# Side-chain replacements in a minibinder against a nuclear transport factor 2 family protein

The starting design is a 66-residue minibinder that lays two helices against a nuclear transport factor 2 family protein from Microbispora rosea. All structures are computed, and every effect on binding is a judgement from a predicted interface rather than a measurement.

Target sequence: MTTDNGSTDNGSIVRQALAALIATGDVDALASSLSDDFVHHRPDGTRTKADWLADVRAALVPLAGMQVEIRHLLADGDHVMMHSRRRLPGAGPEIAVVDIWRLDDGLIAEAWEIIEPVAEATGHLTWWEPAREGGLG

Starting binder: HPLSPREQYYKSMADAYKEFADQLKSRRKEYVKNGGSPDGDEAGRAFLKMIDDAIEKYNYYKRLLE

The two are predicted to dock like this:
């Protein structure tokens, strides 16, 4: 039974990259944590490193003051999963976010992000029900 | 007439994107009031794009209810 120090190191890399972005809004510091061939996935699209960083930079003012609560950060091998809750101050919906990061040689090489607006519990629960008669619509 | 579980989900998603768009519109109005450009700087253009994207998502889910 050996402790996987590589997983712990990868979790720390991801935590530090997020903390730097949140604390300073310094997208260049975030960029230095990413490999040159970094790609970012959401269910509806993939972004190159340059395009994703441009989106992050563009969001700094519109999303200023966004509160981020990390609920879970789990590392196993070269993957790190972070589950967070995020909301803008004042009003607007809370979102639940899952980020999965793959690291290679200490740099973040690939990411998958799933964002779900927090709905009323009933609406959220019905999302997982299988389609029985109509199939996918 | 009560919504089906699937329709409840579509409505919840539409409501969330509309609220997000409304939040962004309010923040953009304050940004401009404080001297920001409505479409002539990076932040102003980012507001517009993000609002348009949220409205597109809202319309997508609204259409699924029709």

The binder's first helix runs from the target's Trp127 and Pro117, past Pro93 and Leu88, to Val61. Its second helix covers the target's Ala58 to Leu63. Each variant is built on the best design so far, called the working design, and compared with it.

## Y9H + F47Y

Binder Tyr9 hydrogen-bonds to the target's Glu116 and rests against Trp127, while binder Phe47 covers the target's Val61 and Pro62. Carrying Y9H + F47Y, the binder forms a weaker predicted interaction, and the starting design is kept. His9 only grazes Glu116 and the target's His124, and Tyr47 retains Pro62 but loses Val61. Either loss could be responsible.

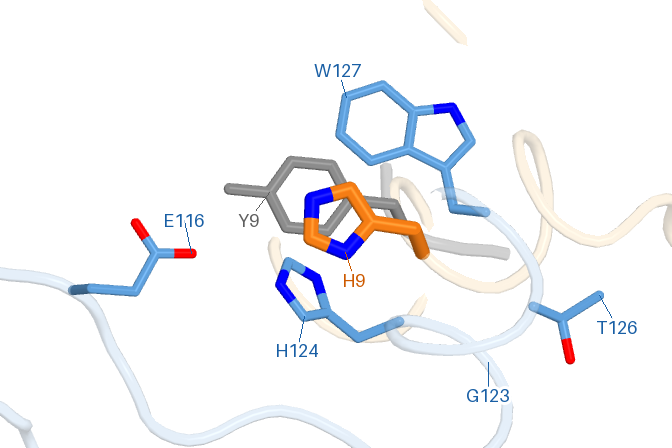
Y9H near the target's Glu116, His124 and Trp127, with the old side chain gray, the new one orange and target residues blue. The close-ups each come from a single predicted structure, whose polar contacts are dashed; the text goes by what most predictions agree on, which may be fewer bonds.

## Y31F

Binder Tyr31 leans on the target's Val61. The Y31F variant, modelled in complex with the target, seems about as good a binder and is not adopted. Phe31 keeps the contact, suggesting that the hydroxyl adds little, although binder Gln23 lets go of the target's Ala91.

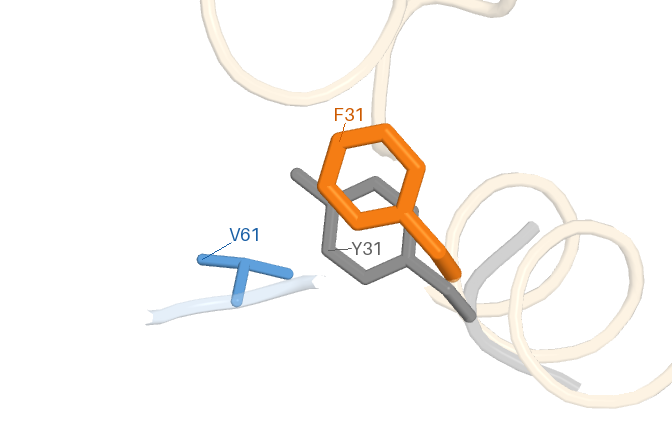
Y31F beside the target's Val61.

## A46G

Binder Ala46, in the second helix, sits against the target's Ala58. With A46G, the complex is predicted to be more stable, and this becomes the working design. Gly46 only brushes the target's Ala58 and Pro62, while binder Glu42 gains contact with target Arg57. Removing the methyl group may let the helix settle closer.

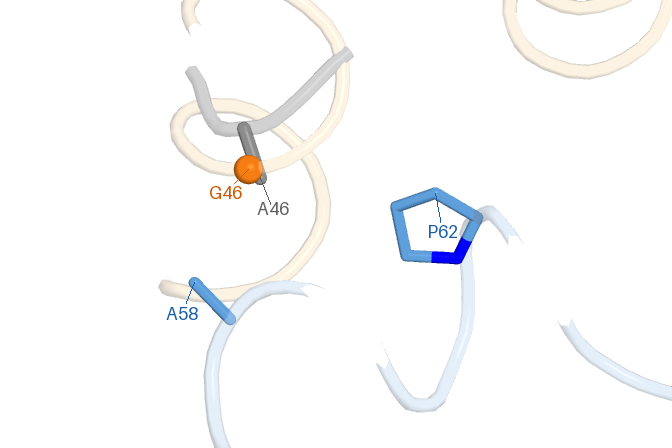
A46G with the target's Ala58 and Pro62.

## S12T + F47V

Binder Ser12 lightly touches the target's Glu120, and Phe47 covers the target's Val61 and Pro62. Predicted binding drops sharply with S12T + F47V, so neither is retained. Thr12 has no lasting contact. Val47 still reaches both partners, but the pose shifts: the first helix leaves the target's Glu116 and Pro117 for Ala119 and Glu120. The smaller side chain may seat the binder differently, though Thr12 could contribute.

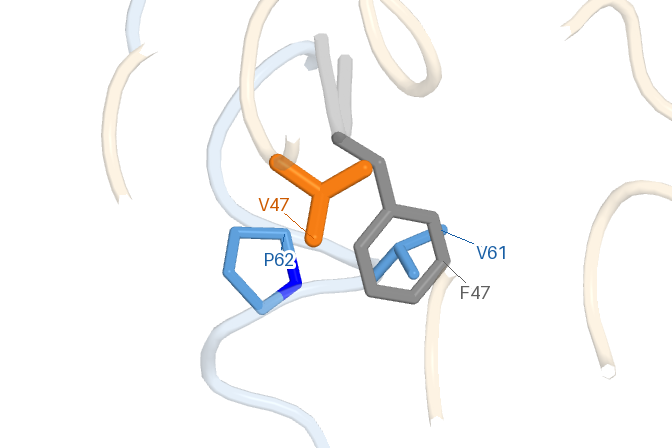
F47V with the target's Val61 and Pro62.

## F47I

Here binder Phe47, over the target's Val61 and Pro62, is replaced alone. The F47I variant shows far poorer predicted binding and is discarded. The model cannot place the binder reliably. Since isoleucine is also hydrophobic, the site probably needs the size or flat face of the ring.

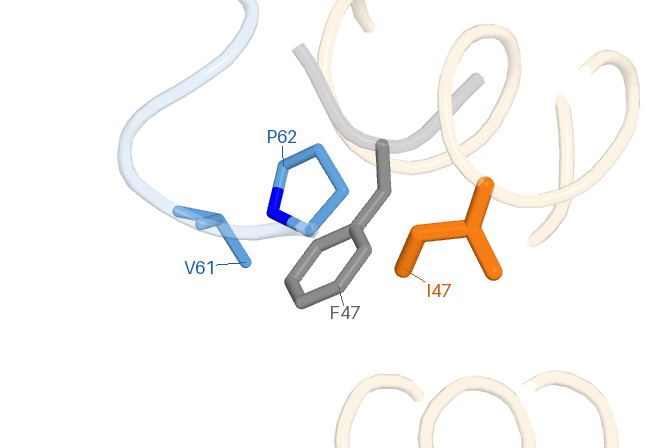
F47I with the target's Val61 and Pro62.

## S12A + R27K

Binder Ser12 skims the target's Glu120. Binder Arg27 hydrogen-bonds to the backbone of target Pro62 and Ala64 and lies along Leu88. Carrying S12A + R27K, the binder is expected to interact far more weakly, and the working design stands. Ala12 remains peripheral, whereas Lys27 touches Pro62 without the hydrogen bonds. That loss is the likelier cause, though the pair does not isolate it.

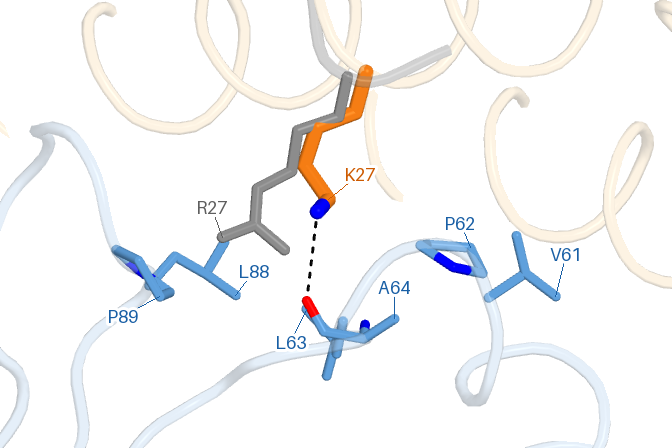
R27K among the target's Pro62, Ala64 and Leu88.

## Y31E + F47L

Binder Tyr31 and Phe47 both contact the target's Val61, and Phe47 also meets Pro62. As modelled, Y31E + F47L appears to be a much weaker binder and is set aside. No dependable binding arrangement emerges. Both rings leave this nonpolar patch and a charge arrives, any of which could be costly.

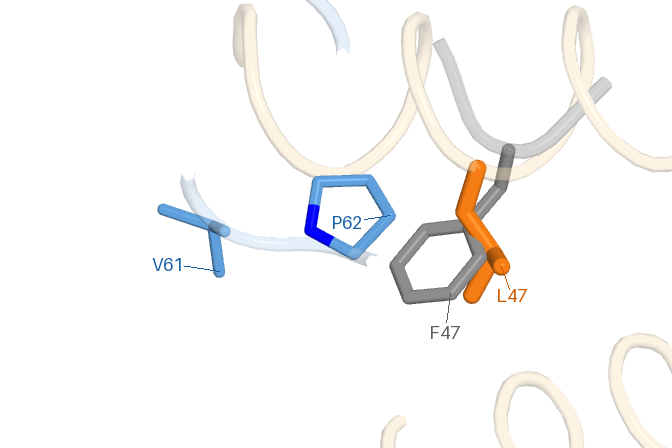
F47L with the target's Val61 and Pro62.

## E42D

Binder Glu42 lies against the target's Arg57 and Ala58. Should the binder acquire E42D, the predicted complex is about as stable as before, so the working design is unchanged. Asp42 keeps only Arg57, and the salt bridge from binder Lys57 to target Asp44 disappears. The shorter acid apparently suffices beside the arginine.

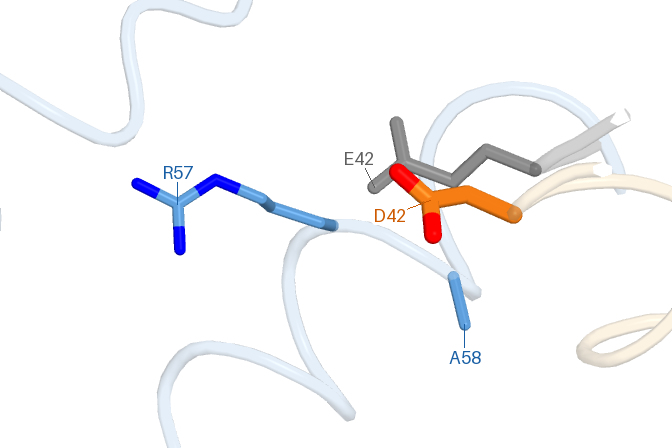
E42D with the target's Arg57 and Ala58.

## A16I

Binder Ala16 nestles against the target's Pro93 and Pro117. Computed binding stays roughly level with A16I, which is not carried forward. Ile16 keeps both prolines and reaches the target's Ala119. The extra bulk seems to fit in this design without adding much.

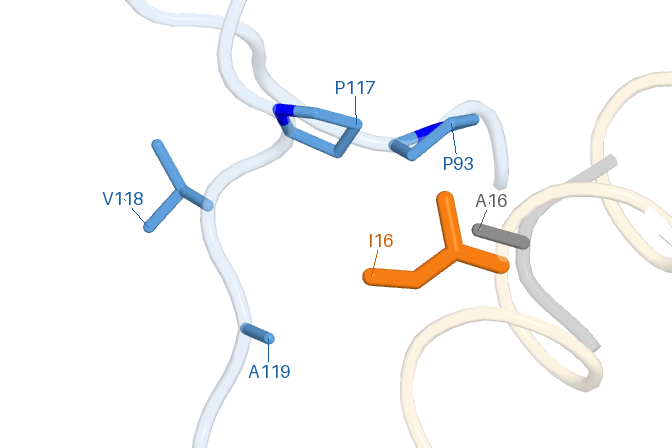
A16I among the target's Pro93, Pro117 and Ala119.

## F20H

Binder Phe20 contacts the target's Leu63, Leu88 and Pro93. The F20H variant shows essentially unchanged predicted binding, and Phe20 stays. His20 keeps only Pro93, which suggests that the contacts with the leucines contribute little.

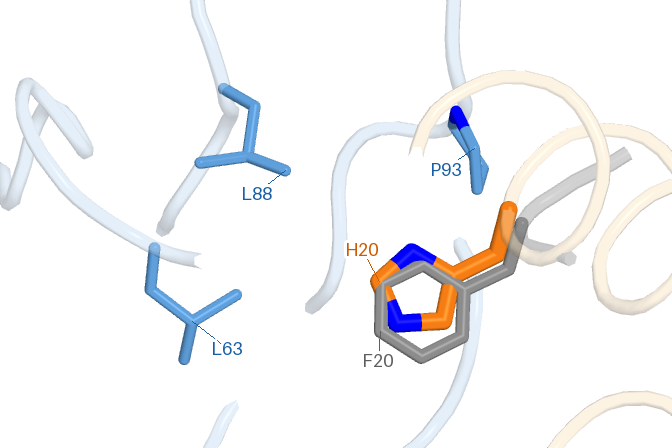
F20H with the target's Leu63, Leu88 and Pro93.

## R27K

Binder Arg27, bonded to the backbone of target Pro62 and Ala64, is now replaced alone. Carrying R27K, the binder makes a far weaker predicted interaction, and arginine is retained. Lys27 bonds to Ala64 but loses Pro62 and the target's Leu88. Charge is preserved, so the likely requirement is arginine's broad guanidinium group, which can bridge separate backbone carbonyls.

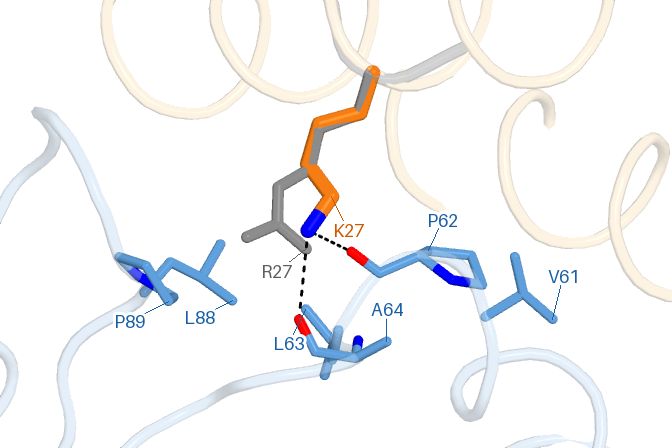
R27K with the target's Pro62, Ala64 and Leu88.

## F20L + D52S

Binder Phe20 meets the target's Leu63, Leu88 and Pro93, while binder Asp52 has no consistent partner on the target. Modelled in the complex, F20L + D52S seems a stronger binder and becomes the working design. Leu20 only grazes the target's Leu88 and Gly92, and Ser52 remains out of contact. Binder Tyr9 and Met13 gain the target's Ala119, while Tyr9 loses its bond to Glu116. A smaller residue 20 may let the first helix reseat, but the replacements are not tested separately.

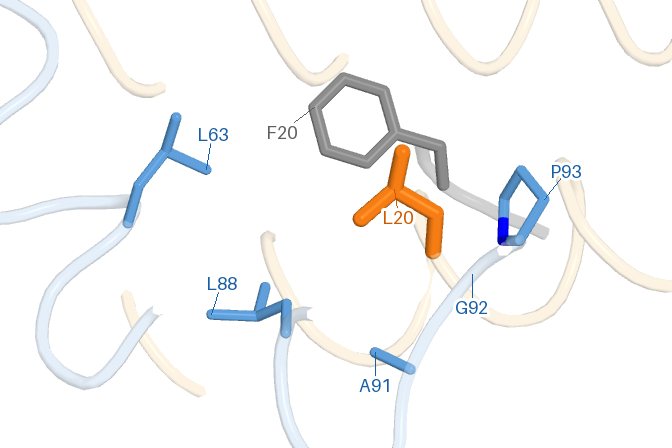
F20L with the target's Leu63, Leu88, Gly92 and Pro93.

## E42D + M50L

Binder Glu42 touches the target's Arg57, and binder Met50 covers the target's Ala59, Pro62 and Leu63. Given E42D + M50L, the complex is expected to be more stable, and both enter the working design. The new residues keep the same partners, and binder Tyr9 gains target His124. E42D alone made little difference in an earlier design, hinting that the less flexible leucine helps, although the contacts do not settle this.

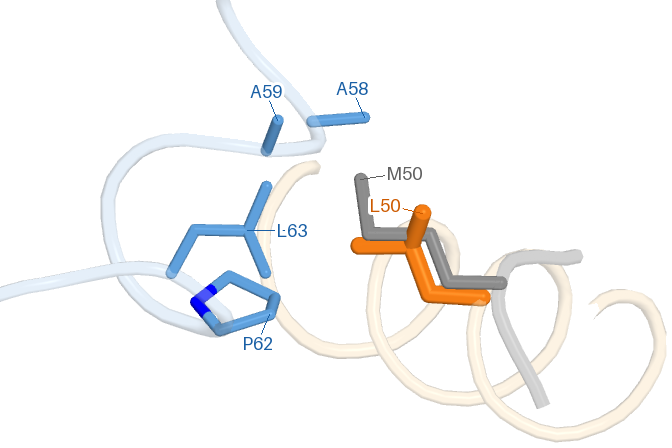
M50L with the target's Ala59, Pro62 and Leu63.

## A16L + A43G

Binder Ala16 now lies against the target's Gly92 and Pro93, with a main-chain hydrogen bond to Gly92. Binder Ala43 touches target Val61. Predicted binding falls steeply with A16L + A43G, and both are dropped. Leu16 trades its partners for the target's Pro117, and Gly43 only skims Val61 and Pro62. Bulk at position 16, tolerated earlier, may obstruct the reseated helix, but the missing methyl at 43 could also matter.

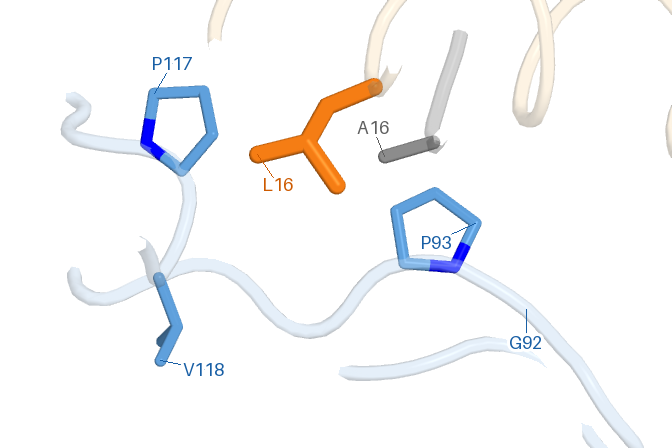
A16L among the target's Gly92, Pro93 and Pro117.

## R27V + A43L

Binder Arg27 holds the target's backbone at Pro62 and Ala64, and binder Ala43 abuts target Val61. The R27V + A43L variant shows much poorer computed binding and is not kept. The prediction finds no trustworthy placement. Valine's side chain cannot donate hydrogen bonds, and Leu43 may crowd Val61.

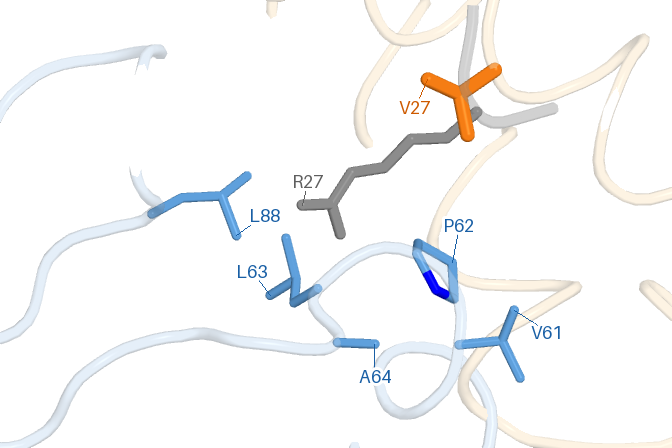
R27V, laid onto the earlier design's pose, with the target's Pro62, Ala64 and Leu88.

## M13I + R27V

Binder Met13 rests on the target's Pro117 and Ala119, while Arg27 engages the target's Pro62, Ala64 and Leu88. Carrying M13I + R27V, the binder is predicted to interact much more weakly, leaving the working design in place. Ile13 keeps both partners, but Val27 has no persistent contact, and binder Lys49 approaches the like-charged target Arg47. The lysine variants make the loss of Arg27 the leading explanation.

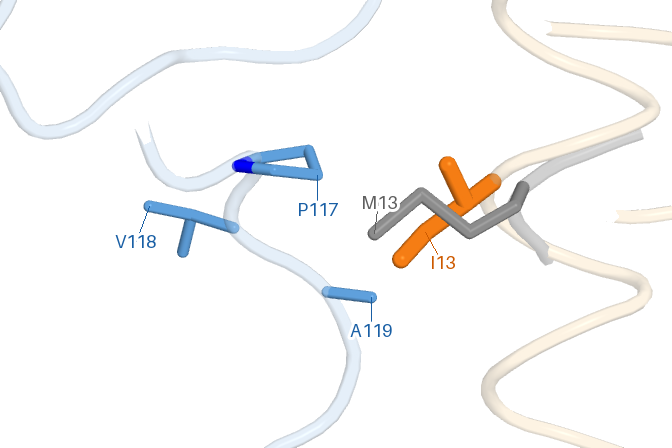
M13I with the target's Pro117 and Ala119.

## A16F + G46A

Binder Ala16 sits against the target's Gly92 and Pro93, and binder Gly46 brushes the target's Ala58 and Pro62. In the model, A16F + G46A looks a far weaker binder and is not adopted. Phe16 reaches the target's Pro93, Ile95 and Pro117 but loses the Gly92 bond, and binder Tyr9 and Met13 leave target Ala119. Ala46 presses on Ala58 and Pro62, undoing an earlier gain. Both larger residues may hold the helices away from the surface.

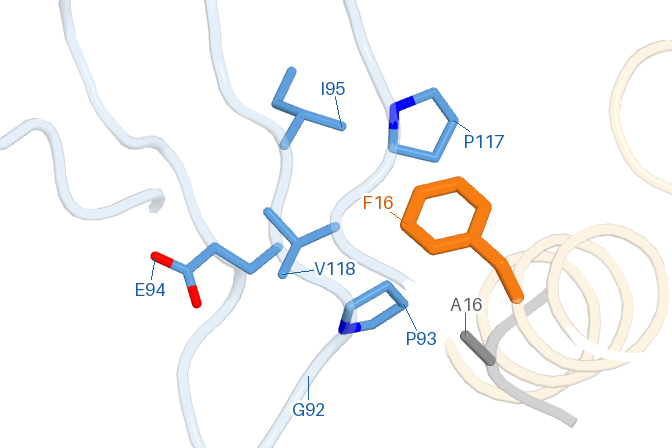
A16F among the target's Gly92, Pro93, Ile95 and Pro117.

## Q8R + D42L

Binder Gln8 hydrogen-bonds to the target's Thr122, and binder Asp42 adjoins target Arg57. With Q8R + D42L, the predicted complex is far less stable, and neither is carried forward. Arg8 finds no regular partner, while Leu42 touches the target's Arg57 and Ala58. Losing the hydrogen bond, the negative charge beside Arg57, or both could explain the decline.

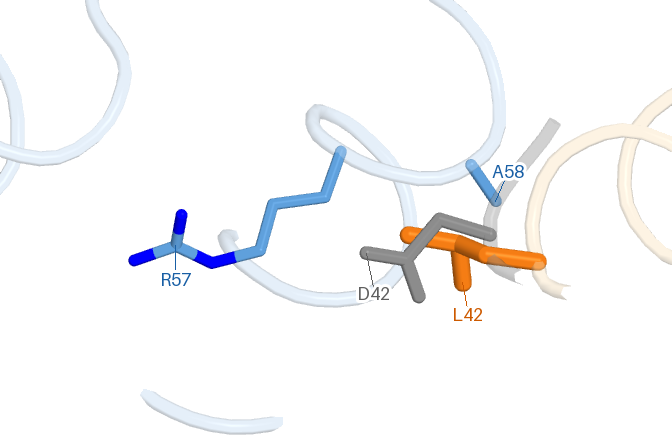
D42L with the target's Arg57 and Ala58.

## The final design

The best design carries F20L + E42D + A46G + M50L + D52S. Its predicted binding is far better than that of the starting design, and its interface is modelled with confidence.

Final binder: HPLSPREQYYKSMADAYKELADQLKSRRKEYVKNGGSPDGDDAGRGFLKLISDAIEKYNYYKRLLE

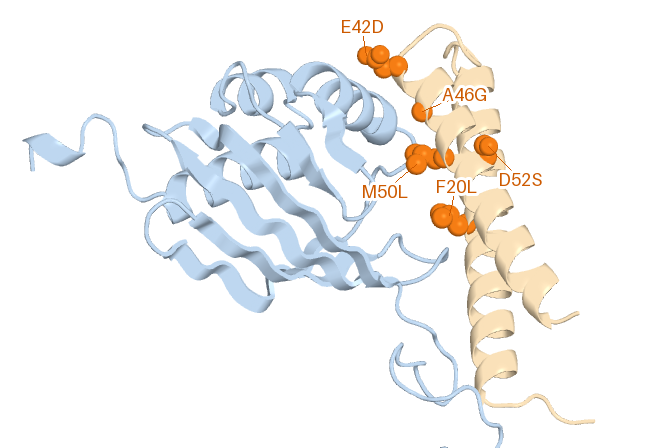
The final complex, with the target pale blue, the binder pale orange and side chains that differ from the start as orange spheres.

## What the target asks of a binder

The predictions favor a binder anchored around the target's Val61 to Ala64. Binder position 27 calls for arginine to bridge the backbone of Pro62 and Ala64, and position 47 for phenylalanine over Val61 and Pro62. Either tyrosine or phenylalanine serves at 31.

Nearby, the predictions favor glycine at binder position 46, opposite target Ala58. With less certainty, because the evidence comes largely from paired replacements, they favor alanine at 43, leucine at 50 and an acid at 42 beside target Arg57. Along the first helix, the best model has a small Ala16 against the target's Gly92 and Pro93, Tyr9 and Met13 against target Ala119, and Gln8 bonded to target Thr122. Position 20 needs no aromatic ring.

The replacements to avoid, on these predictions, are lysine or valine at 27, aliphatic side chains at 47 and, more tentatively, bulky residues at 16 once the helix lies close to the target's Gly92.